Tuning an antibody against a ParE-like toxin

A histidine, with a ring suited to both packing and hydrogen bonding, sits where a helix gives way to a loop on the ParE-like toxin of a Cupriavidus toxin/antitoxin system. This toxin is the target, and the binder is an antibody Fv modelled over the histidine and its surroundings. Every gain, loss or lack of change described here is an estimate from computation rather than a measurement, as is every structure.

Target sequence: MKLLWTPQALKQRIAIRSFIAQHDPIAAVRMERRLNEAAARLLHFPELGTASRCTGAREYVAHEHYRLIYEFNEGVIWIIGIAHTSRRSL

Starting antibody: VH: QVQLQQPGAELVKPGASVKLSCKASGYTFTSYLMNWVKQRPGQGLEWIGNIIPGSGETHYNEKFKNKATLTVDTSSSTAYMQLSSLTSDDSAVYYCANLRSSSAYWGQGTLVTVSA VL: DIVMTQAAPSVPVTPGESVSISCRSSKSLVDLNGNILLYWFLQRPGQSPQLLIYRGSNRGSGVPDRFSGSGSGTAFTLRISRVEAEDVGVYYCLQVLSFPNTFGAGTKLELK

Backbone model:
Amino acid sequence: MKLLWTPQALKQRIAIRSFIAQHDPIAAVRMERRLNEAAARLLHFPELGTASRCTGAREYVAHEHYRLIYEFNEGVIWIIGIAHTSRRSL
Amino acid sequence: QVQLQQPGAELVKPGASVKLSCKASGYTFTSYLMNWVKQRPGQGLEWIGNIIPGSGETHYNEKFKNKATLTVDTSSSTAYMQLSSLTSDDSAVYYCANLRSSSAYWGQGTLVTVSA
Amino acid sequence: DIVMTQAAPSVPVTPGESVSISCRSSKSLVDLNGNILLYWFLQRPGQSPQLLIYRGSNRGSGVPDRFSGSGSGTAFTLRISRVEAEDVGVYYCLQVLSFPNTFGAGTKLELK
């Protein structure tokens, strides 16, 4: 079993960290920890996230404001994006 | 049709080691963790640890970190647990278990008897 | 470590009665997605454990509907309506929120 981040997802992760760190570096560290803990839970239970009817990707809430968007196939988890929890997506 | 096959019994001498097997079938072995559980006669269930197939990453209960070593052979879809420096306290049934978010599957257990 | 407590080591029952078995955790077992990371297992005499309930309230495949799980947070209940002779055994709760995963001590269901 492997967990990998797409370049897009990595870019989003860096953007979130940088945005938070501008005003609260401690909160930025805590956010990285929360995202890492959520990713580790998906390594434990890769099917725990909710499947999207539209895309076939899965979503797992990592933080009050962020959820991981991922795919799980053949023992590989791809984190393909990070979405804001309360936002509607198109 | 998920099956976890374990040998029924192992008889071993104190101070020796034993390597217990758990052969998985009916699912993609590398997609789910393998857990190991101890049960002494007349006692409850005790989680030993687990292993992530493919990477070999392990998590151990502190109580067992110097007793048990978890490995896998992905080519044969088999998980192993080696128990070292056996004493009578290690006499127990040992289960492998595939625990998922919406299901769980158990082997039939291997009875380990440590006799002088 | 998350401590799992099953306060009753045994529960005697008469066939046809309904019973409840309790399990408490030292920490909430609910993740931010609302998943309850708790299992219930039955171990019949001489057998390996079998799944009854996953994620706190969902019956495993082939499990009769007289078994139900409830509760959230730190308090959980397994209810067995119309107990049958084959329900005899030891009932364990298991948390899988964090490592080490931990079992309750078990509650033995006895006919009488």

Antibody residues carry H: for the heavy chain or L: for the light chain, and target residues have no prefix. Numbering runs sequentially along each chain and follows no antibody scheme.

At the start, the heavy chain's CDR loops meet M1, H44, F45, E47, L48 and G75. The light chain covers R41, H44, F45, L48 and the strand from Y60 to H63. Each trial makes one mutation in the current lead, initially the starting antibody, and only mutations that improve on it are carried forward.

What comes of L to G at position L:32, where the CDR-L1 leucine rests against V61 and H63? The mutation is predicted to weaken binding, and the variant has no reliable placement on the toxin. Glycine removes the nonpolar side chain and loosens the backbone, and either effect could be responsible.

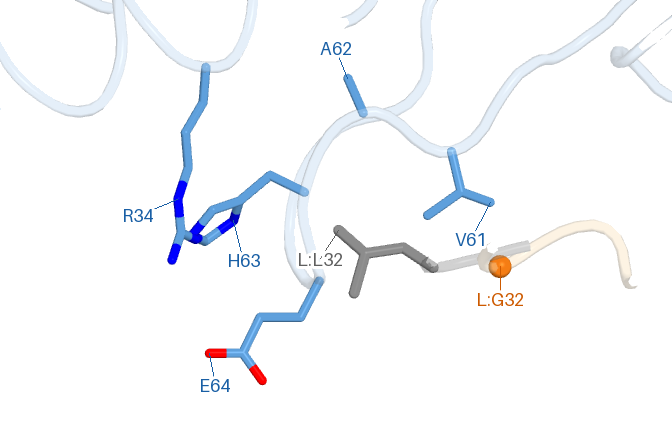
L to G at position L:32 near V61 and H63, with the old side chain in gray, the new residue in orange and target residues in blue. Throughout, dashed lines are the polar contacts of just the one model drawn; a bond that most other predictions lack is treated as absent in the text.

How does D to W at position L:31 fare, given that this CDR-L1 aspartate hydrogen-bonds to Y60? The result is a predicted loss. The tryptophan's contacts are uncertain, but its large ring probably cannot stand in for a compact hydrogen-bond acceptor beside the tyrosine.

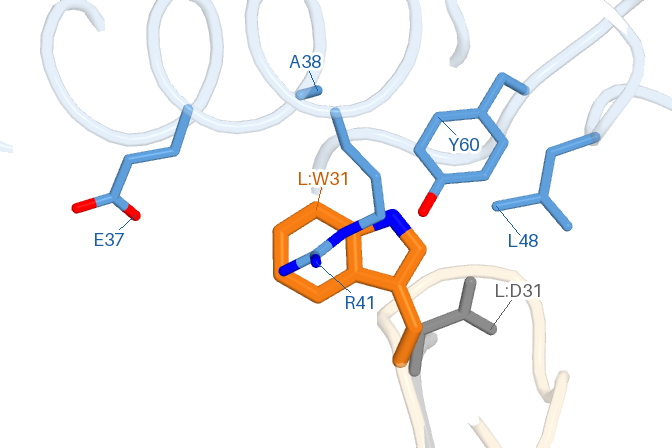
D to W at position L:31, laid onto the earlier design's pose, with R41, L48 and Y60.

What follows from F to Y at position L:99, in CDR-L3, where phenylalanine lies against H44? This variant is predicted to bind better and becomes the current lead. L:Y99 keeps the packing and adds a hydrogen bond to H44. Since the two side chains differ only by a hydroxyl, that bond is the likely source of the gain: the histidine finds a polar partner without giving up its aromatic neighbour.

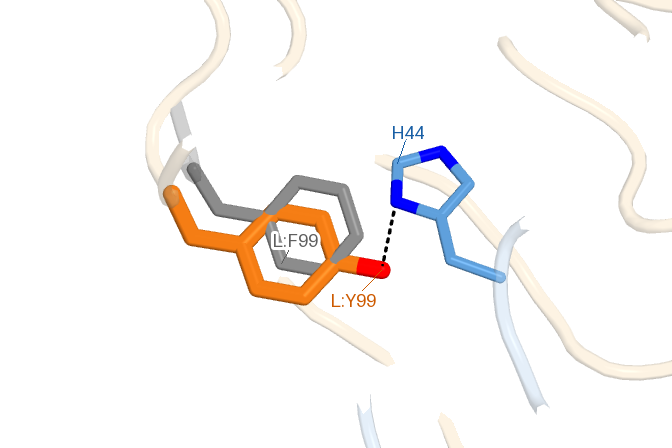
F to Y at position L:99, beside H44.

What does N to D at position L:33 do? This CDR-L1 asparagine sits against Y60 and V61 and hydrogen-bonds to the V61 backbone. The mutation brings a large predicted loss, with no dependable binding geometry. Aspartate has nearly the same shape, but it is charged and lacks the amide's hydrogen-bond donor, which the target's strand may require.

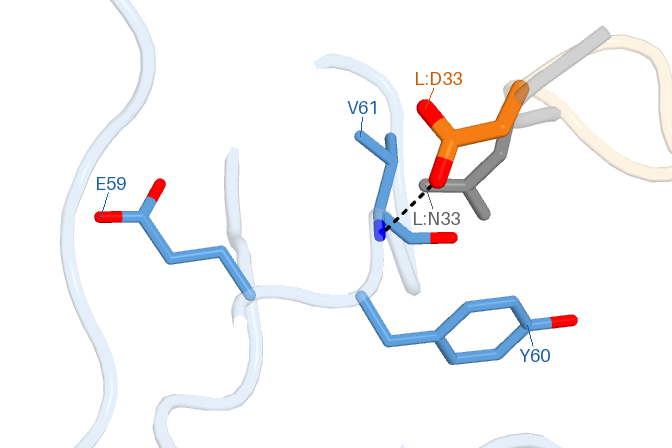
N to D at position L:33, with E59, Y60 and V61.

Further along that loop, what happens with N to Y at position L:35, whose asparagine touches L48? Binding is predicted to weaken sharply. The model cannot place this variant with confidence, so the cause is a guess, but the space beside L48 may be too tight for an aromatic ring.

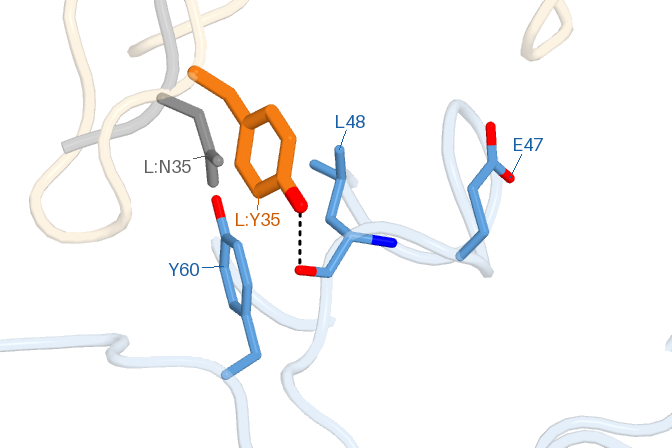
N to Y at position L:35, near E47, L48 and Y60.

What about N to L at position L:33, replacing the asparagine that contacts Y60 and bonds to the V61 backbone? By the score, the variant is far inferior to the current lead, and its contacts are unresolved. Leucine is similar in size and uncharged, yet its side chain cannot hydrogen-bond. This suggests that charge alone does not account for the aspartate result.

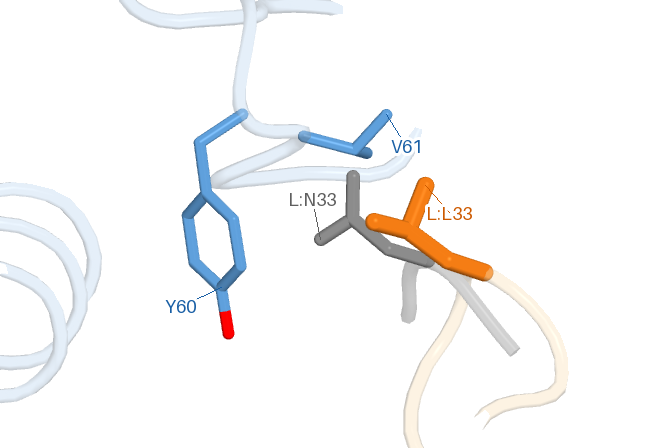
N to L at position L:33, superimposed on the earlier design's pose beside Y60 and V61.

On the heavy chain, how does G to F at position H:54 turn out, where the CDR-H2 glycine only grazes M1? It is predicted to diminish binding greatly, and no trustworthy complex emerges. The ring might crowd the toxin's N-terminus, or the loop might need glycine's backbone freedom so that neighbouring H:P53 can bond to the M1 backbone.

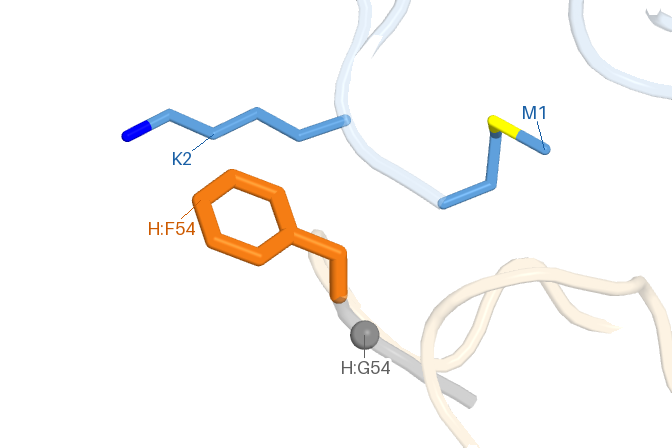
G to F at position H:54, next to M1 and K2.

What is the effect of N to M at position L:33, where the amide lies along Y60 and V61? The variant is predicted to bind much worse, and its placement is in doubt. Methionine is flexible enough to fit many surfaces, so the missing bond to the V61 backbone seems a better explanation than awkward shape alone.

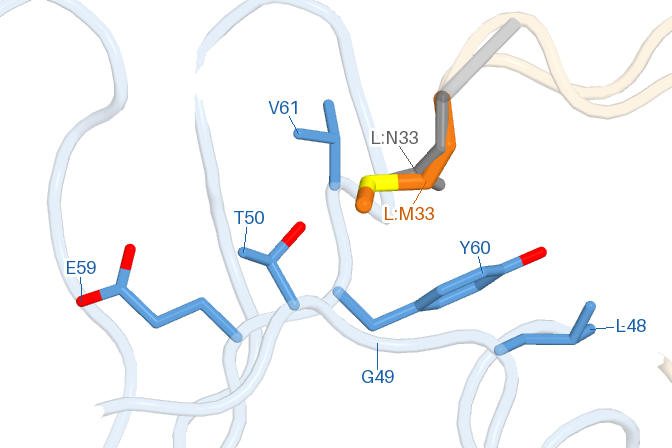
N to M at position L:33, among L48, E59, Y60 and V61.

How does the design respond to R to L at position H:100, a CDR-H3 arginine in only marginal contact with F45? There is a large predicted loss, and the leucine cannot be located reliably on the target. The contacts do not explain this. The arginine may help shape its loop or contribute through its charge.

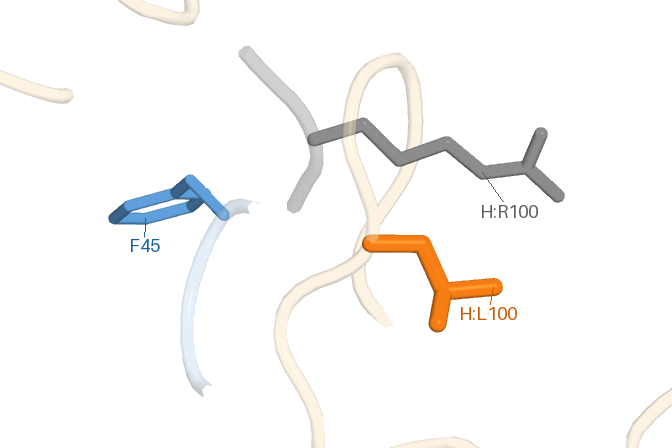
R to L at position H:100, near F45.

What results from G to A at position H:54, the glycine at the fringe of M1? This mutation is predicted to weaken binding severely, leaving the arrangement of the complex unclear. A methyl group and a whole ring both cost heavily here, which points to a backbone conformation or a very close fit that suits glycine.

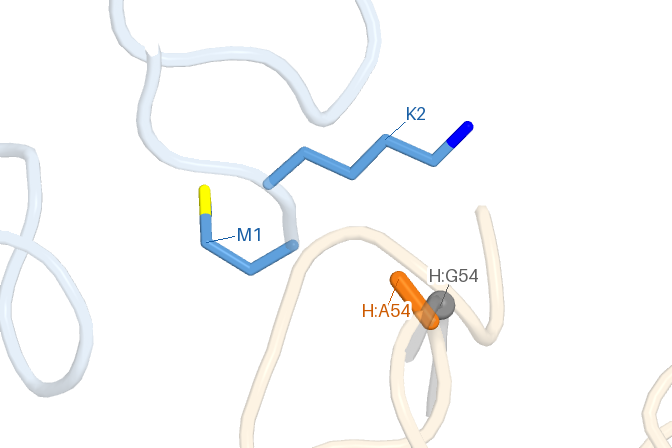
G to A at position H:54, with M1 and K2.

In CDR-H1, what does L to F at position H:33 bring, where leucine leans on H44? The variant is inferior by the score. H:F33 touches L43 as well as H44, but elsewhere L:L37 loses its packing against R41. The larger ring may shift the antibody enough that a new local contact costs a more useful one on the other chain.

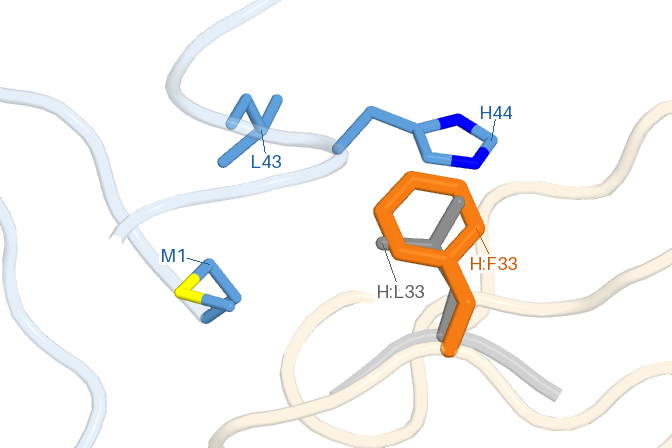
L to F at position H:33, with M1, L43 and H44.

What happens with I to L at position H:52, the CDR-H2 residue nestled against M1? Binding is predicted to be much worse, and the model settles on no convincing orientation. The two residues are equal in size and similarly nonpolar, so shape is the probable cause. Isoleucine branches closer to the backbone, which may suit M1 or brace the loop.

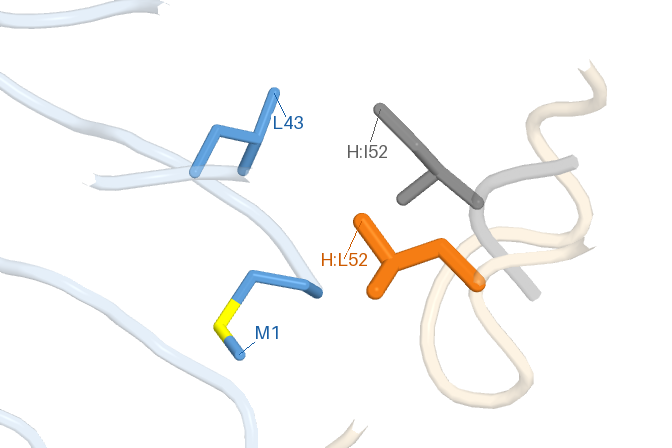
I to L at position H:52, beside M1 and L43.

How does Y to K at position H:32 play out, when this CDR-H1 tyrosine both presses against E47 and hydrogen-bonds to it? The predicted loss is large. Lysine could in principle form a salt bridge with glutamate, but there is no reliable structure to support one. An opposite charge on a flexible chain is apparently no substitute for a ring that packs while holding its hydroxyl in place.

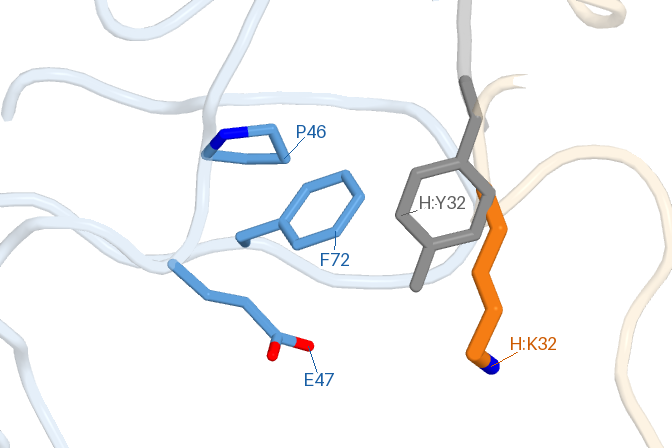
Y to K at position H:32, with P46, E47 and F72.

What comes of V to Y at position L:96, where a CDR-L3 valine meets F45? The mutation is predicted to diminish binding steeply, and the new contacts remain uncertain. With H:S101 also lying against F45, there may be room for a small nonpolar side chain but not for a tyrosine.

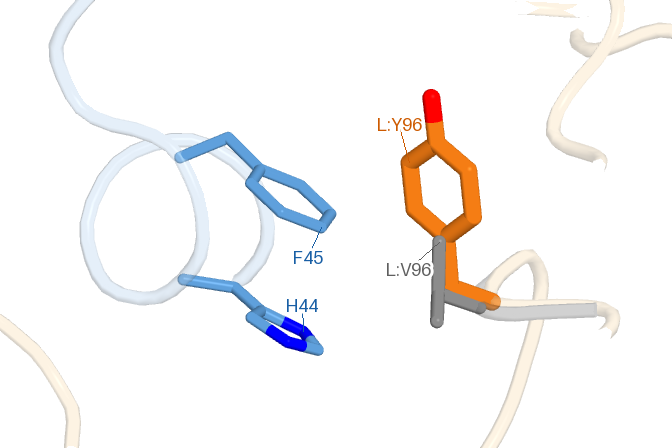
V to Y at position L:96, laid onto the earlier design's pose near H44 and F45.

Next door, what does L to F at position L:97 do, where leucine hydrogen-bonds to R41 through its own backbone? It is predicted to strengthen binding, and it joins L:Y99 in the current lead. L:F97 retains the backbone bond and now also packs against R41. Aromatic rings pair well with arginine's flat charged group and aliphatic stem, so the gain plausibly comes from engaging the side chain as well as the backbone.

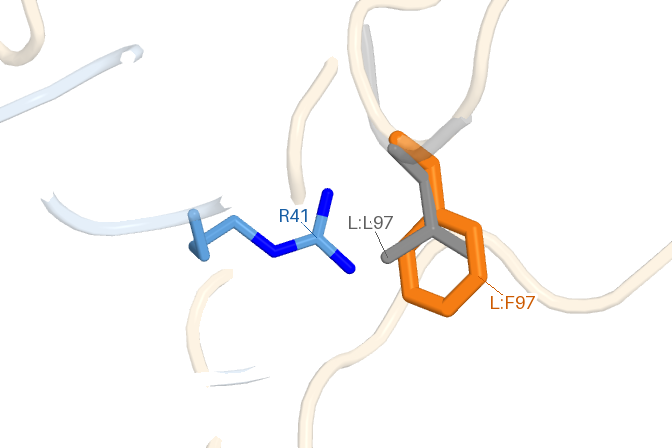
L to F at position L:97, beside R41.

How does N to I at position L:33 fare in this new lead, replacing the asparagine that engages Y60 and the V61 backbone? The variant is far inferior by the score and has no well-defined binding mode. Like leucine, methionine and charged aspartate, isoleucine lacks a side-chain hydrogen-bond donor, the simplest explanation that fits them all.

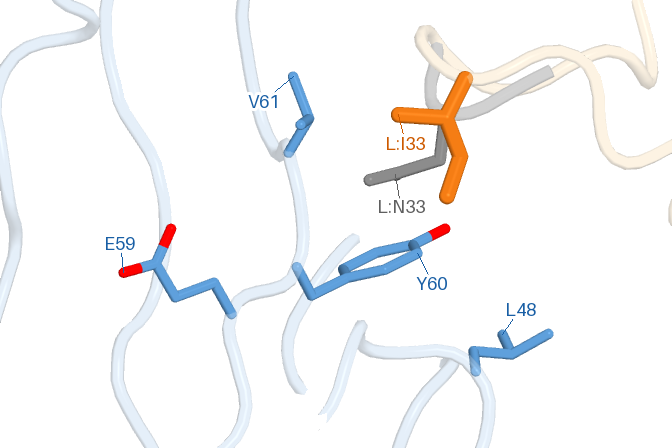
N to I at position L:33, with L48, E59, Y60 and V61.

What follows from L to I at position H:33, the leucine adjoining H44? A predicted loss results, although H:I33 still touches H44. The contacts alone offer no explanation. Taken with the phenylalanine trial, the outcome suggests that leucine's particular shape fits this spot.

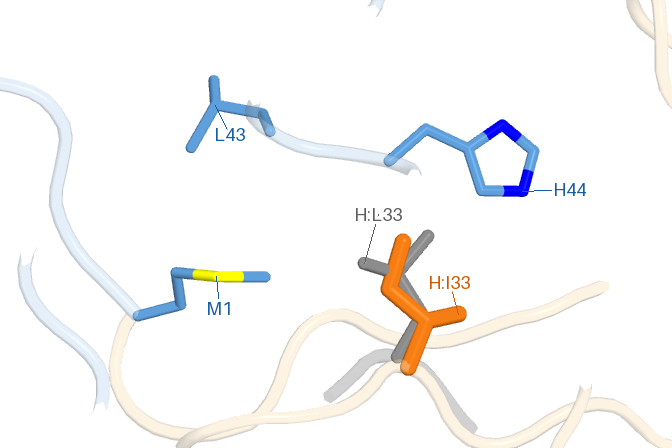
L to I at position H:33, near M1, L43 and H44.

What is the effect of T to M at position H:30, in CDR-H1, where the threonine's backbone hydrogen-bonds to that of M1? The mutation is predicted to boost binding and is kept in the current lead. The backbone bond is gone, however, and H:M30 only brushes M1 and G75, so its own contacts do not account for the gain. A small adjustment of the loop is one possibility.

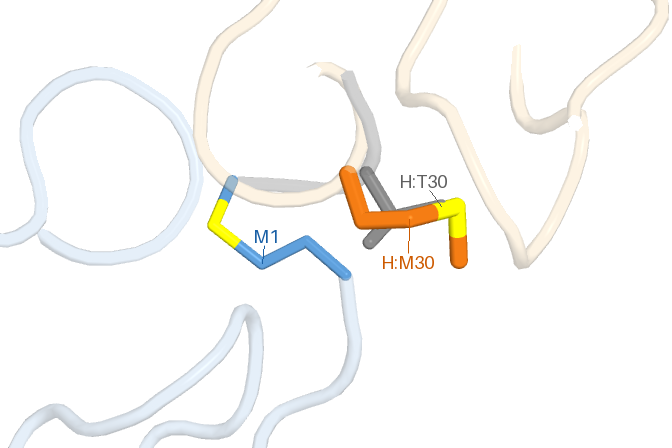
T to M at position H:30, next to M1.

The best design overall combines F to Y at position L:99, L to F at position L:97 and T to M at position H:30. It is far superior to the starting antibody by the score, though its interface is predicted with only moderate confidence. It also shows new packing of H:S31 against F72 and of L:D31 against Y60, neither of which can be assigned to a particular mutation.

Final antibody: VH: QVQLQQPGAELVKPGASVKLSCKASGYTFMSYLMNWVKQRPGQGLEWIGNIIPGSGETHYNEKFKNKATLTVDTSSSTAYMQLSSLTSDDSAVYYCANLRSSSAYWGQGTLVTVSA VL: DIVMTQAAPSVPVTPGESVSISCRSSKSLVDLNGNILLYWFLQRPGQSPQLLIYRGSNRGSGVPDRFSGSGSGTAFTLRISRVEAEDVGVYYCLQVFSYPNTFGAGTKLELK

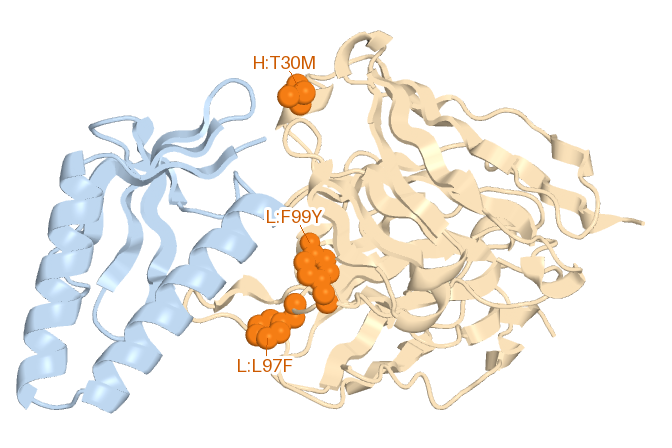
The whole final complex, with the target in pale blue, the antibody in pale orange and the side chains that differ from the start as orange spheres.

On the target's helix, the predictions favor aromatic side chains that add an interaction while preserving the existing one: tyrosine at L:99 to pack and hydrogen-bond with H44, and phenylalanine at L:97 to lie against R41. Around them, they favor closely fitted aliphatic residues, with H:L33 on H44, L:V96 on F45, H:I52 on M1, and L:L32 on V61 and H63. Methionine is preferred to threonine at H:30, for reasons that remain unclear.

The favored polar partners are L:N33 for the V61 backbone, L:D31 for Y60 and H:Y32 for E47. H:G54 and H:R100 also appear worth keeping, despite their scant contact with the toxin. The predictions argue against giving up the amide at L:33, adding a side chain at H:54, or placing large rings at L:31, L:35, L:96 or H:33. They also caution against treating leucine and isoleucine as interchangeable at H:33 and H:52, or trading the tyrosine beside E47 for a simple positive charge.